# Side-chain swaps in a minibinder against a Pseudomonas DUF2247 protein

The target was a DUF2247 domain-containing protein from Pseudomonas. Its binding site spanned several helices and adjoining loops, mixing acidic, polar and nonpolar side chains.

Target sequence: MTLLPLNGHYIFSKTPWLNWAQLLFGLDKGYIDEQGVSSYICDSLTNSSPEQAYEIATMAPTEQNSIRVLLQSLANKNSQEEIDVTKPWIFLLLSHLLENKEQFEDPLQIIEELYSDFDYPEEIAPLVRYMPLPDGVEGSENRLYENWKTALSDYKELFSKESH

Starting binder, 83 residues: NDRDDRDDRDDRRARRELRRVKRAFLEAFAEYKESGDLEAFLRELAASVTDPRLARAINRMAGQNDPDEAEYKFLTVVDALRQ

Predicted structure:
Amino acid sequence: MTLLPLNGHYIFSKTPWLNWAQLLFGLDKGYIDEQGVSSYICDSLTNSSPEQAYEIATMAPTEQNSIRVLLQSLANKNSQEEIDVTKPWIFLLLSHLLENKEQFEDPLQIIEELYSDFDYPEEIAPLVRYMPLPDGVEGSENRLYENWKTALSDYKELFSKESH
Amino acid sequence: NDRDDRDDRDDRRARRELRRVKRAFLEAFAEYKESGDLEAFLRELAASVTDPRLARAINRMAGQNDPDEAEYKFLTVVDALRQ
């Protein structure tokens, strides 16, 4: 059982608001593959979508090398400002892992790996089982899973403020 | 003015084309999904449309290996263009 890549339709169901740079970051990191990008963009299409989005959405598997080039072009048109490209992917990976935890031998070990891979984000520290506990607090697996649900809820709230 | 009226007529023609293409596809796809003649049908359908985005989408679907994903993508493109 492997966590990556995530399915493009799944990603759209959770984060339908990704911009081009955020989507490209996931592709570069292997969180989504080219077929997943095509599926995601297909789900997102509207009449006002740019032509390159229609091209990516309809590409055959034999055309997949063109997807990254087109997505890069779309992302470059908005490259004047810094945006947070990492938090959406942390949320997606944690969401998918929690929903499928029965399919993984040690989901809490995978969280430790994600914590390191994303350079120790403070909002994930309560999910990591090797972290020291506050005075007077007993550790339990149930507590870690409750913190996991809380972290995901906090991400959703953060994203709802930013999508305005 | 005459330009505004012409734009409205062009928009109505484009919407009628999308409805015609969607209906033709749904009727024929149910017939050809199992038979293997789908590519020839889609190539002819693409040749009958004036919107180049729609024509490219139909032709690319004719080259797809997974017919269920191709059907999904085609219908999604048609619905997006209709908006």
């Amino acid at each position: 059982m492997t966590l990556l890549p995530l399915n493009g339709h799944y990603i759209f169901s959770k984060t339908p608001w990704l911009n081009w740079a955020q989507l490209l970051f996931g592709l570069d990191k292997g969180y989504i593959d080219e077929q997943g990008v095509s599926s995601y963009i297909c789900d997102s299409l509207t009449n006002s979508s740019p032509e390159q989005a229609y091209e990516i959405a309809t590409m055959a598997p034999t055309e997949q090398n063109s997807i990254r080039v087109l997505l890069q072009s779309l992302a470059n048109k908005n490259s004047q400002e810094e945006i947070d490209v990492t938090k959406p992917w942390i949320f997606l990976l944690l969401s998918h892992l929690l929903e499928n935890k029965e399919q993984f031998e040690d989901p809490l070990q995978i969280i430790e790996e994600l914590y390191s891979d994303f350079d120790y984000p403070e909002e994930i520290a309560p999910l990591v089982r090797y972290m020291p506990l506050p005075d007077g607090v007993e550790g339990s697996e149930n507590r870690l899973y409750e913190n996991w649900k809380t972290a995901l809820s906090d991400y959703k709230e953060l994203f709802s403020k930013e999508s305005h | 003015n005459d330009r505004d009226d012409r734009d409205d007529r062009d928009d109505r023609r484009a919407r009628r084309e999308l409805r015609r293409v969607k209906r033709a596809f749904l009727e024929a796809f149910a017939e050809y999904k199992e038979s293997g003649d789908l590519e020839a049908f889609l190539r002819e359908l693409a040749a009958s449309v004036t919107d180049p985005r729609l024509a490219r989408a139909i032709n690319r679907m004719a080259g797809q290996n997974d017919p269920d994903e191709a059907e999904y993508k085609f219908l999604t493109v048609v619905d997006a263009l209709r908006q």

The binder faced this site with helices 3 and 4. Each mutant was made from the current lead, the best design so far, and compared with it. Nothing was tested at the bench, so all structures and effects on binding are computed predictions.

## R53G/R60A

In the R53G/R60A mutant, predicted recognition of the target was intact. In helix 3, Gly53 gave up the arginine's contact with target Glu51, while Ala60 lost the salt bridges to target Glu55 and Glu63 but still rested against Thr58. Neither arginine appeared essential, and the starting design remained the lead.

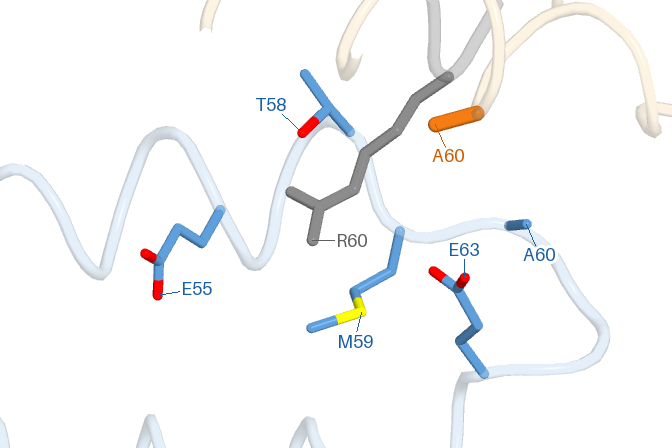
R60A near target Glu55, Thr58 and Glu63, with the old side chain gray, the new one orange and target residues blue. In every panel, a dashed line is a polar contact in that particular model; the discussion ignores those that don't recur across predictions.

## R60Q/Y72H

Predicted binding after R60Q/Y72H improved. Gln60 exchanged the salt bridges for a hydrogen bond to target Thr58. In helix 4, the smaller His72 kept the tyrosine's hydrogen bond to target Asp43 but shed its packing against His9 and Cys42. Neither swap could be credited alone, and both were carried forward.

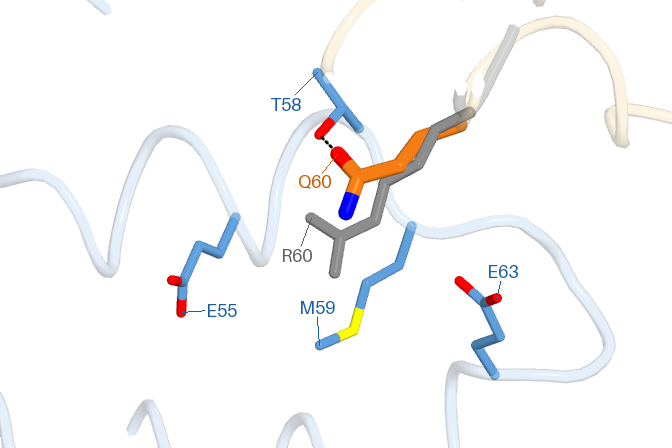
R60Q near target Glu55, Thr58 and Glu63.

## R56E/Q64G

The R56E/Q64G mutant was predicted to perform far worse than the current lead. Arg56, in helix 3, had formed salt bridges with target Glu51 and Glu55, and loop residue Gln64 had hydrogen-bonded to the backbone of target Met59. The mutant could not be placed reliably on the target and was dropped.

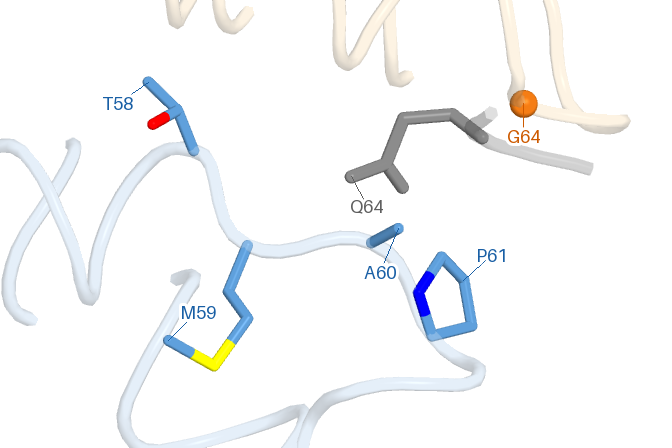
Q64G near target Thr58, Met59, Ala60 and Pro61.

## R56E

With R56E alone, modelled target engagement was reduced. The binder's position was again uncertain, but a carboxylate facing target Glu51 and Glu55 would plausibly turn attraction into repulsion. The double mutant's larger loss suggested an added cost from Q64G. Arg56 stayed.

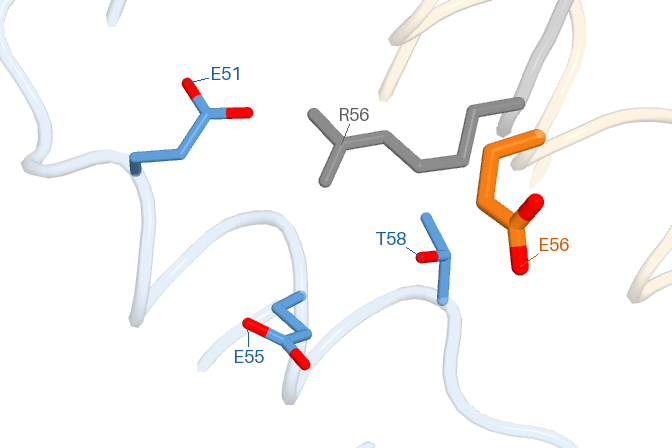
R56E near target Glu51, Glu55 and Thr58.

## A80I

In the A80I mutant, predicted recognition was poorer. Ala80, in helix 4, had nestled against target Leu45, Thr46 and Tyr54. Isoleucine touched Asn47 in place of Thr46, while binder Leu81 lost Tyr54 and binder Gln83 lost its backbone hydrogen bond to Asn47. The branched side chain probably pushed the helix end away, and alanine was retained.

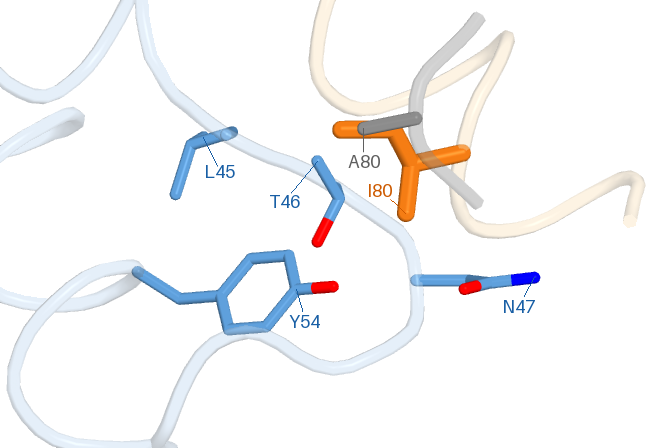
A80I near target Leu45, Thr46, Asn47 and Tyr54.

## L81A/Q83R

Computed binding after L81A/Q83R deteriorated sharply. Leu81, in helix 4, had lain against target Tyr54, and the terminal Gln83 had both touched and hydrogen-bonded to Asn47. No dependable arrangement emerged for the mutant. Lost hydrophobic cover on Tyr54 may have contributed, but the swaps were not separated, and neither was kept.

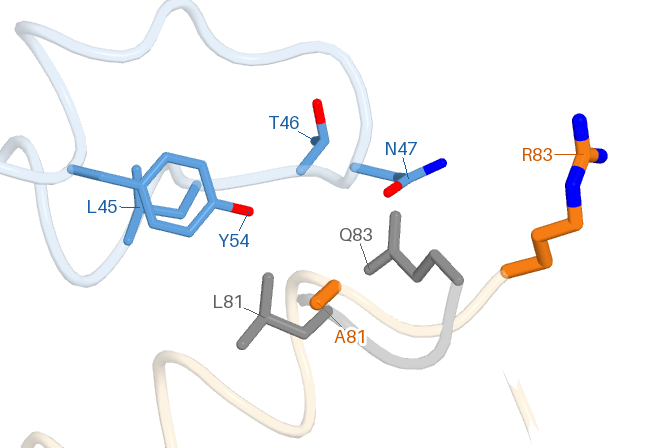
L81A/Q83R near target Leu45, Thr46, Asn47 and Tyr54.

## K73D

The K73D mutant was predicted to fall far below the current lead. From helix 4, Lys73 had lain along target Cys42 and hydrogen-bonded to Ser38 and the backbone of target Ala57. The mutant's placement was unresolved, but a short aspartate would be expected to supply neither that reach nor the hydrogen-bond donor. Lysine stayed.

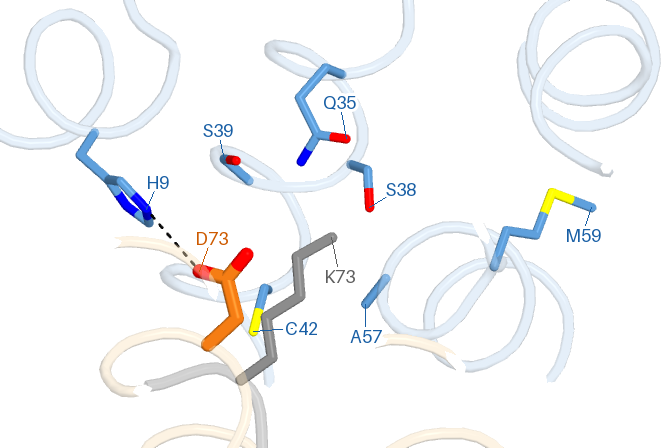
K73D near target Ser38, Cys42 and Ala57.

## Q60E

Q60E lowered modelled engagement of the target. Glu60 still touched target Thr58, but its hydrogen bond went to the backbone of target Ala60 instead. Since alanine had been tolerated here in an earlier double mutant, negative charge near target Glu55 and Glu63 was a likelier cause than the lost Thr58 bond alone. Gln60 was retained.

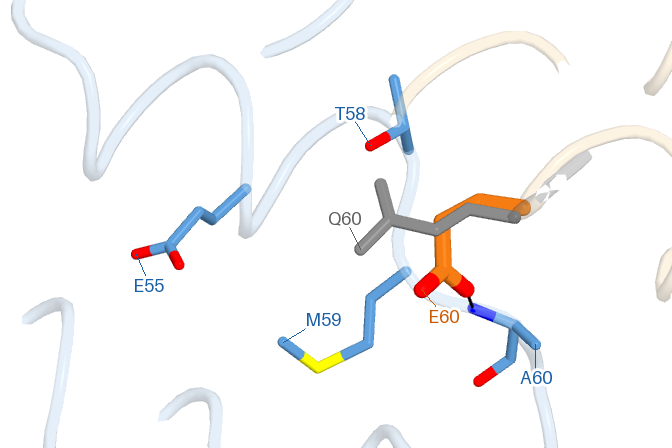
Q60E near target Glu55, Thr58 and Ala60.

## M61L

In the M61L mutant, predicted recognition was far better. Met61, in helix 3, had only grazed target Thr58, whereas leucine settled against it, although binder Gln64 lost its hydrogen bond to target Met59. The less flexible leucine may have fitted the threonine's methyl group more snugly, though this small contact change hardly explained so large a gain. The mutant became the current lead.

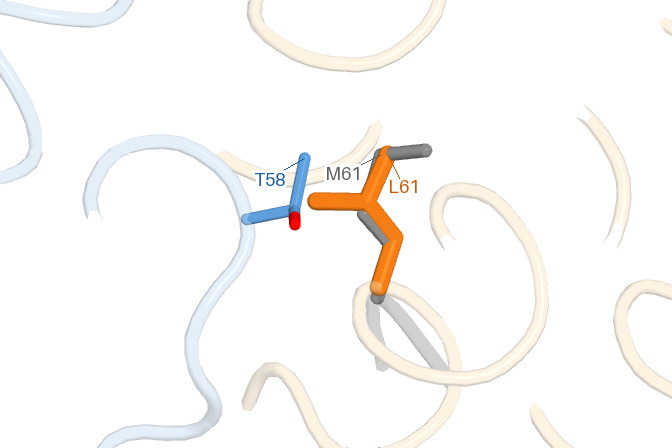
M61L beside target Thr58.

## A80I in the Leu61 background

Predicted binding after A80I in this background deteriorated greatly. Ile80 touched target Leu45, Thr46 and Asn47, but the backbone-to-backbone hydrogen bond with Asn47 disappeared, and binder Leu81 again left target Tyr54. Crowding remained the likely explanation, and the swap was discarded.

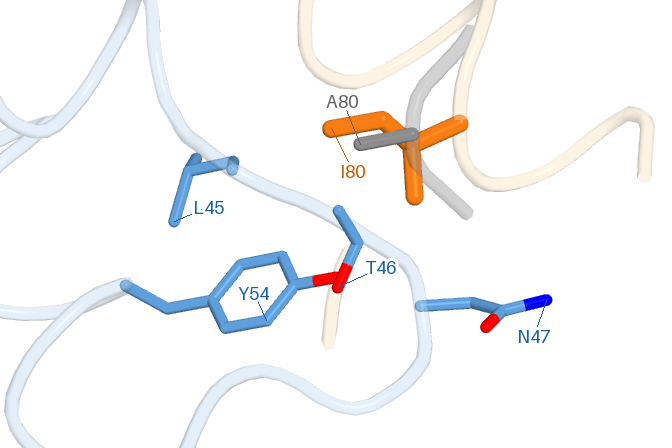
A80I near target Leu45, Thr46, Asn47 and Tyr54.

## E69Q

Against the target, the E69Q mutant was computed to perform far worse than the current lead. Glu69, in helix 4, had hydrogen-bonded to target His9 and Ser39, whereas glutamine made no lasting contact. Binder His72 also lost target Asp43, and new contacts from helix 3 did not compensate. The similar size of the amide suggested that the carboxylate itself mattered, so Glu69 stayed.

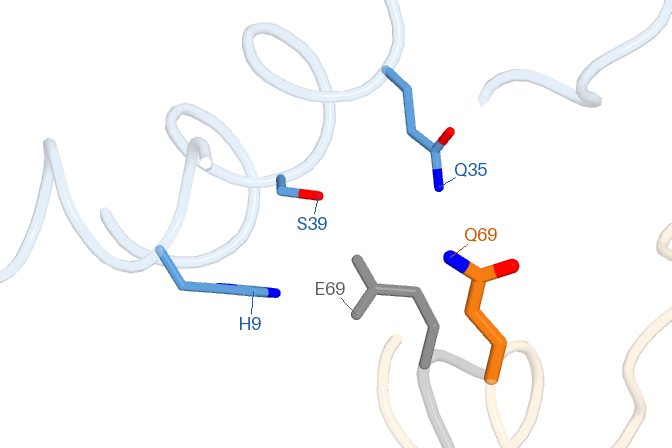
E69Q near target His9, Gln35 and Ser39.

## N65D

With N65D, modelled engagement was comparable to that of the current lead. Both asparagine and aspartate merely brushed target Pro61 from a binder loop, so the added charge probably lay too far out to matter. The lead was unchanged.

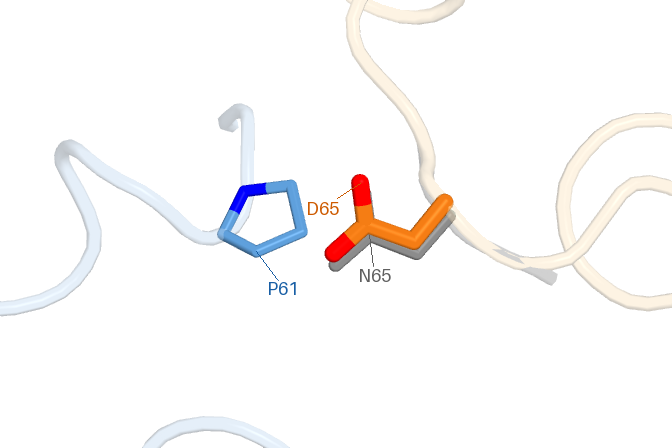
N65D beside target Pro61.

## A80S

In the A80S mutant, predicted recognition was preserved. Serine kept the contacts with target Leu45 and Thr46 and the backbone bond to Asn47, and added a hydrogen bond to Tyr54. A small side chain apparently fitted, although the cost of stripping water from its hydroxyl may have offset the new bond. Ala80 remained.

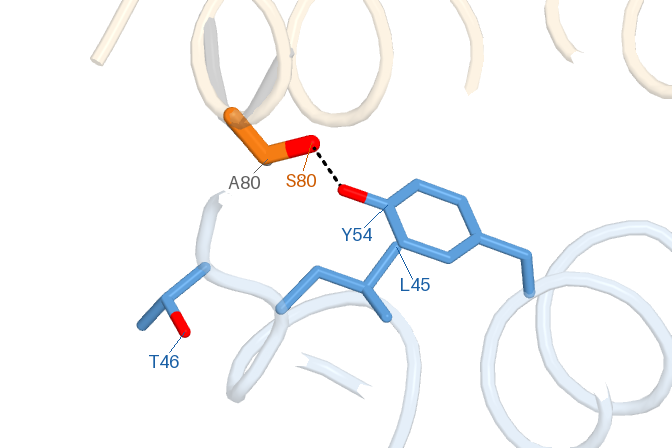
A80S near target Leu45, Thr46 and Tyr54.

## Q64L/E69D

Computed binding after Q64L/E69D declined steeply. Leu64 touched target Pro61 as glutamine had, but Asp69 no longer held His9 or Ser39. Binder His72 and Lys73 lost their hydrogen bonds to the target, while helix 3 gained the same contacts as in E69Q. That resemblance suggested aspartate was too short, although Q64L could not be excluded as a cause. Neither swap was kept.

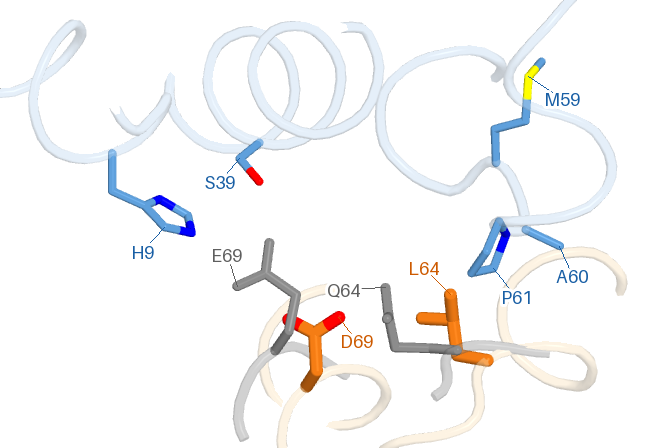
Q64L/E69D near target His9, Ser39 and Pro61.

## R53E

The R53E mutant was predicted to perform on par with the current lead. Arg53 had leaned on target Tyr54, whereas glutamate only skimmed Glu51. Binder Ala57 moved against target Thr58, and binder Gln60 switched its hydrogen bond from Thr58 to the backbone of target Ala60. Together with the earlier glycine, this marked position 53 as permissive. The lead was unchanged.

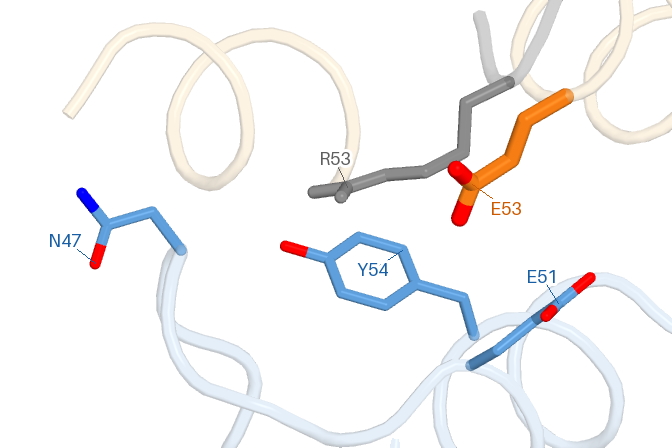
R53E near target Asn47, Glu51 and Tyr54.

## A57Y

A57Y raised modelled engagement above that of the current lead. Binder Ala57, in helix 3, had scarcely reached target Thr58, while tyrosine lay against both Thr58 and Tyr54. The aromatic ring probably covered surface that alanine had left open, and the swap was carried forward.

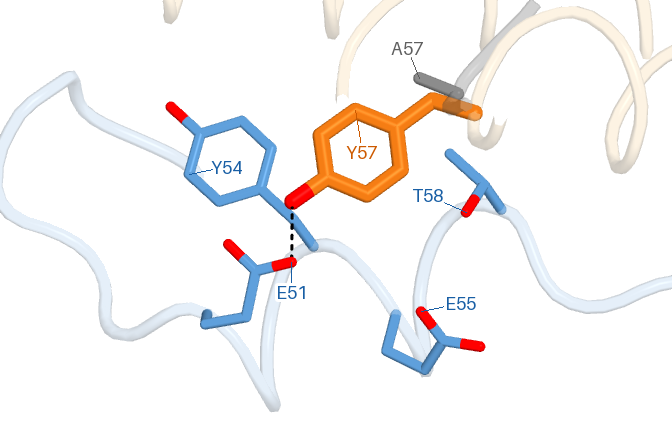
A57Y near target Tyr54, Glu55 and Thr58.

## Q60R/P67E

In the Q60R/P67E mutant, predicted recognition was weaker. Arg60 restored the salt bridges with target Glu55 and Glu63 but gave up the hydrogen bond to Thr58. Position 67, in helix 4, made no persistent target contact with either side chain. Exposed salt bridges may have been worth little, but an indirect effect of P67E was also possible. Both swaps were dropped.

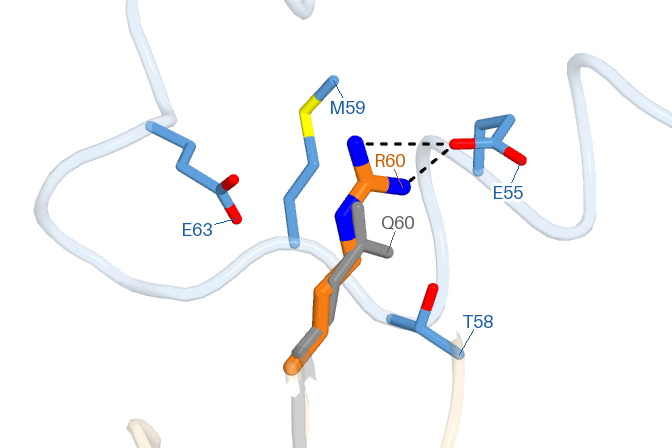
Q60R near target Glu55, Thr58 and Glu63.

## The final design

The best design combined A57Y, R60Q, M61L and Y72H. It was predicted to bind far better than the starting design, and its interface was modelled with confidence.

Final sequence: NDRDDRDDRDDRRARRELRRVKRAFLEAFAEYKESGDLEAFLRELAASVTDPRLARYINQLAGQNDPDEAEHKFLTVVDALRQ

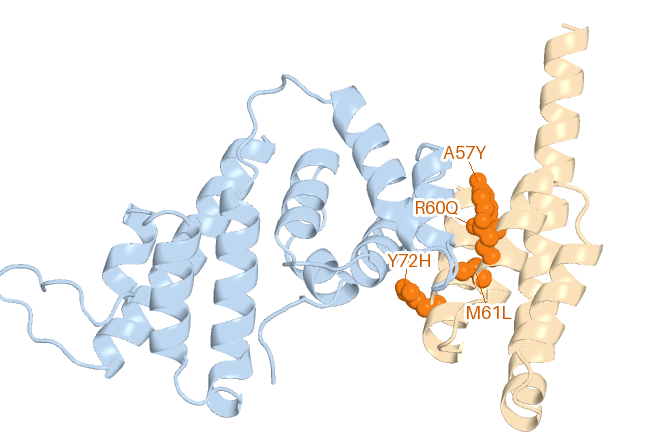
The final complex, with the target pale blue, the binder pale orange and the side chains that differ from the start as orange spheres.

## What the target wants from a binder

On helix 3, the predictions favored close packing over target Tyr54 and Thr58, with tyrosine at binder position 57 and leucine at 61. They also favored arginine at 56, facing target Glu55, and neutral glutamine at 60, beside Thr58.

On helix 4, they favored glutamate at 69 for target His9 and Ser39, and a long donor, lysine, at 73 for Ser38 and the Ala57 backbone. Position 80 was best kept small, as alanine or serine, so that Leu81 could reach target Tyr54 and the backbone could meet Asn47. His72 bonded to target Asp43, while Thr76 and Val77 covered Cys42 and Tyr54, although the contributions of these residues were never isolated.

Binder positions 53 and 65 tolerated the changes tried. The swaps to avoid, by these predictions, were acidic residues at 56, 60 or 73, a neutral or probably a shorter replacement for Glu69, and a bulky, branched side chain at 80.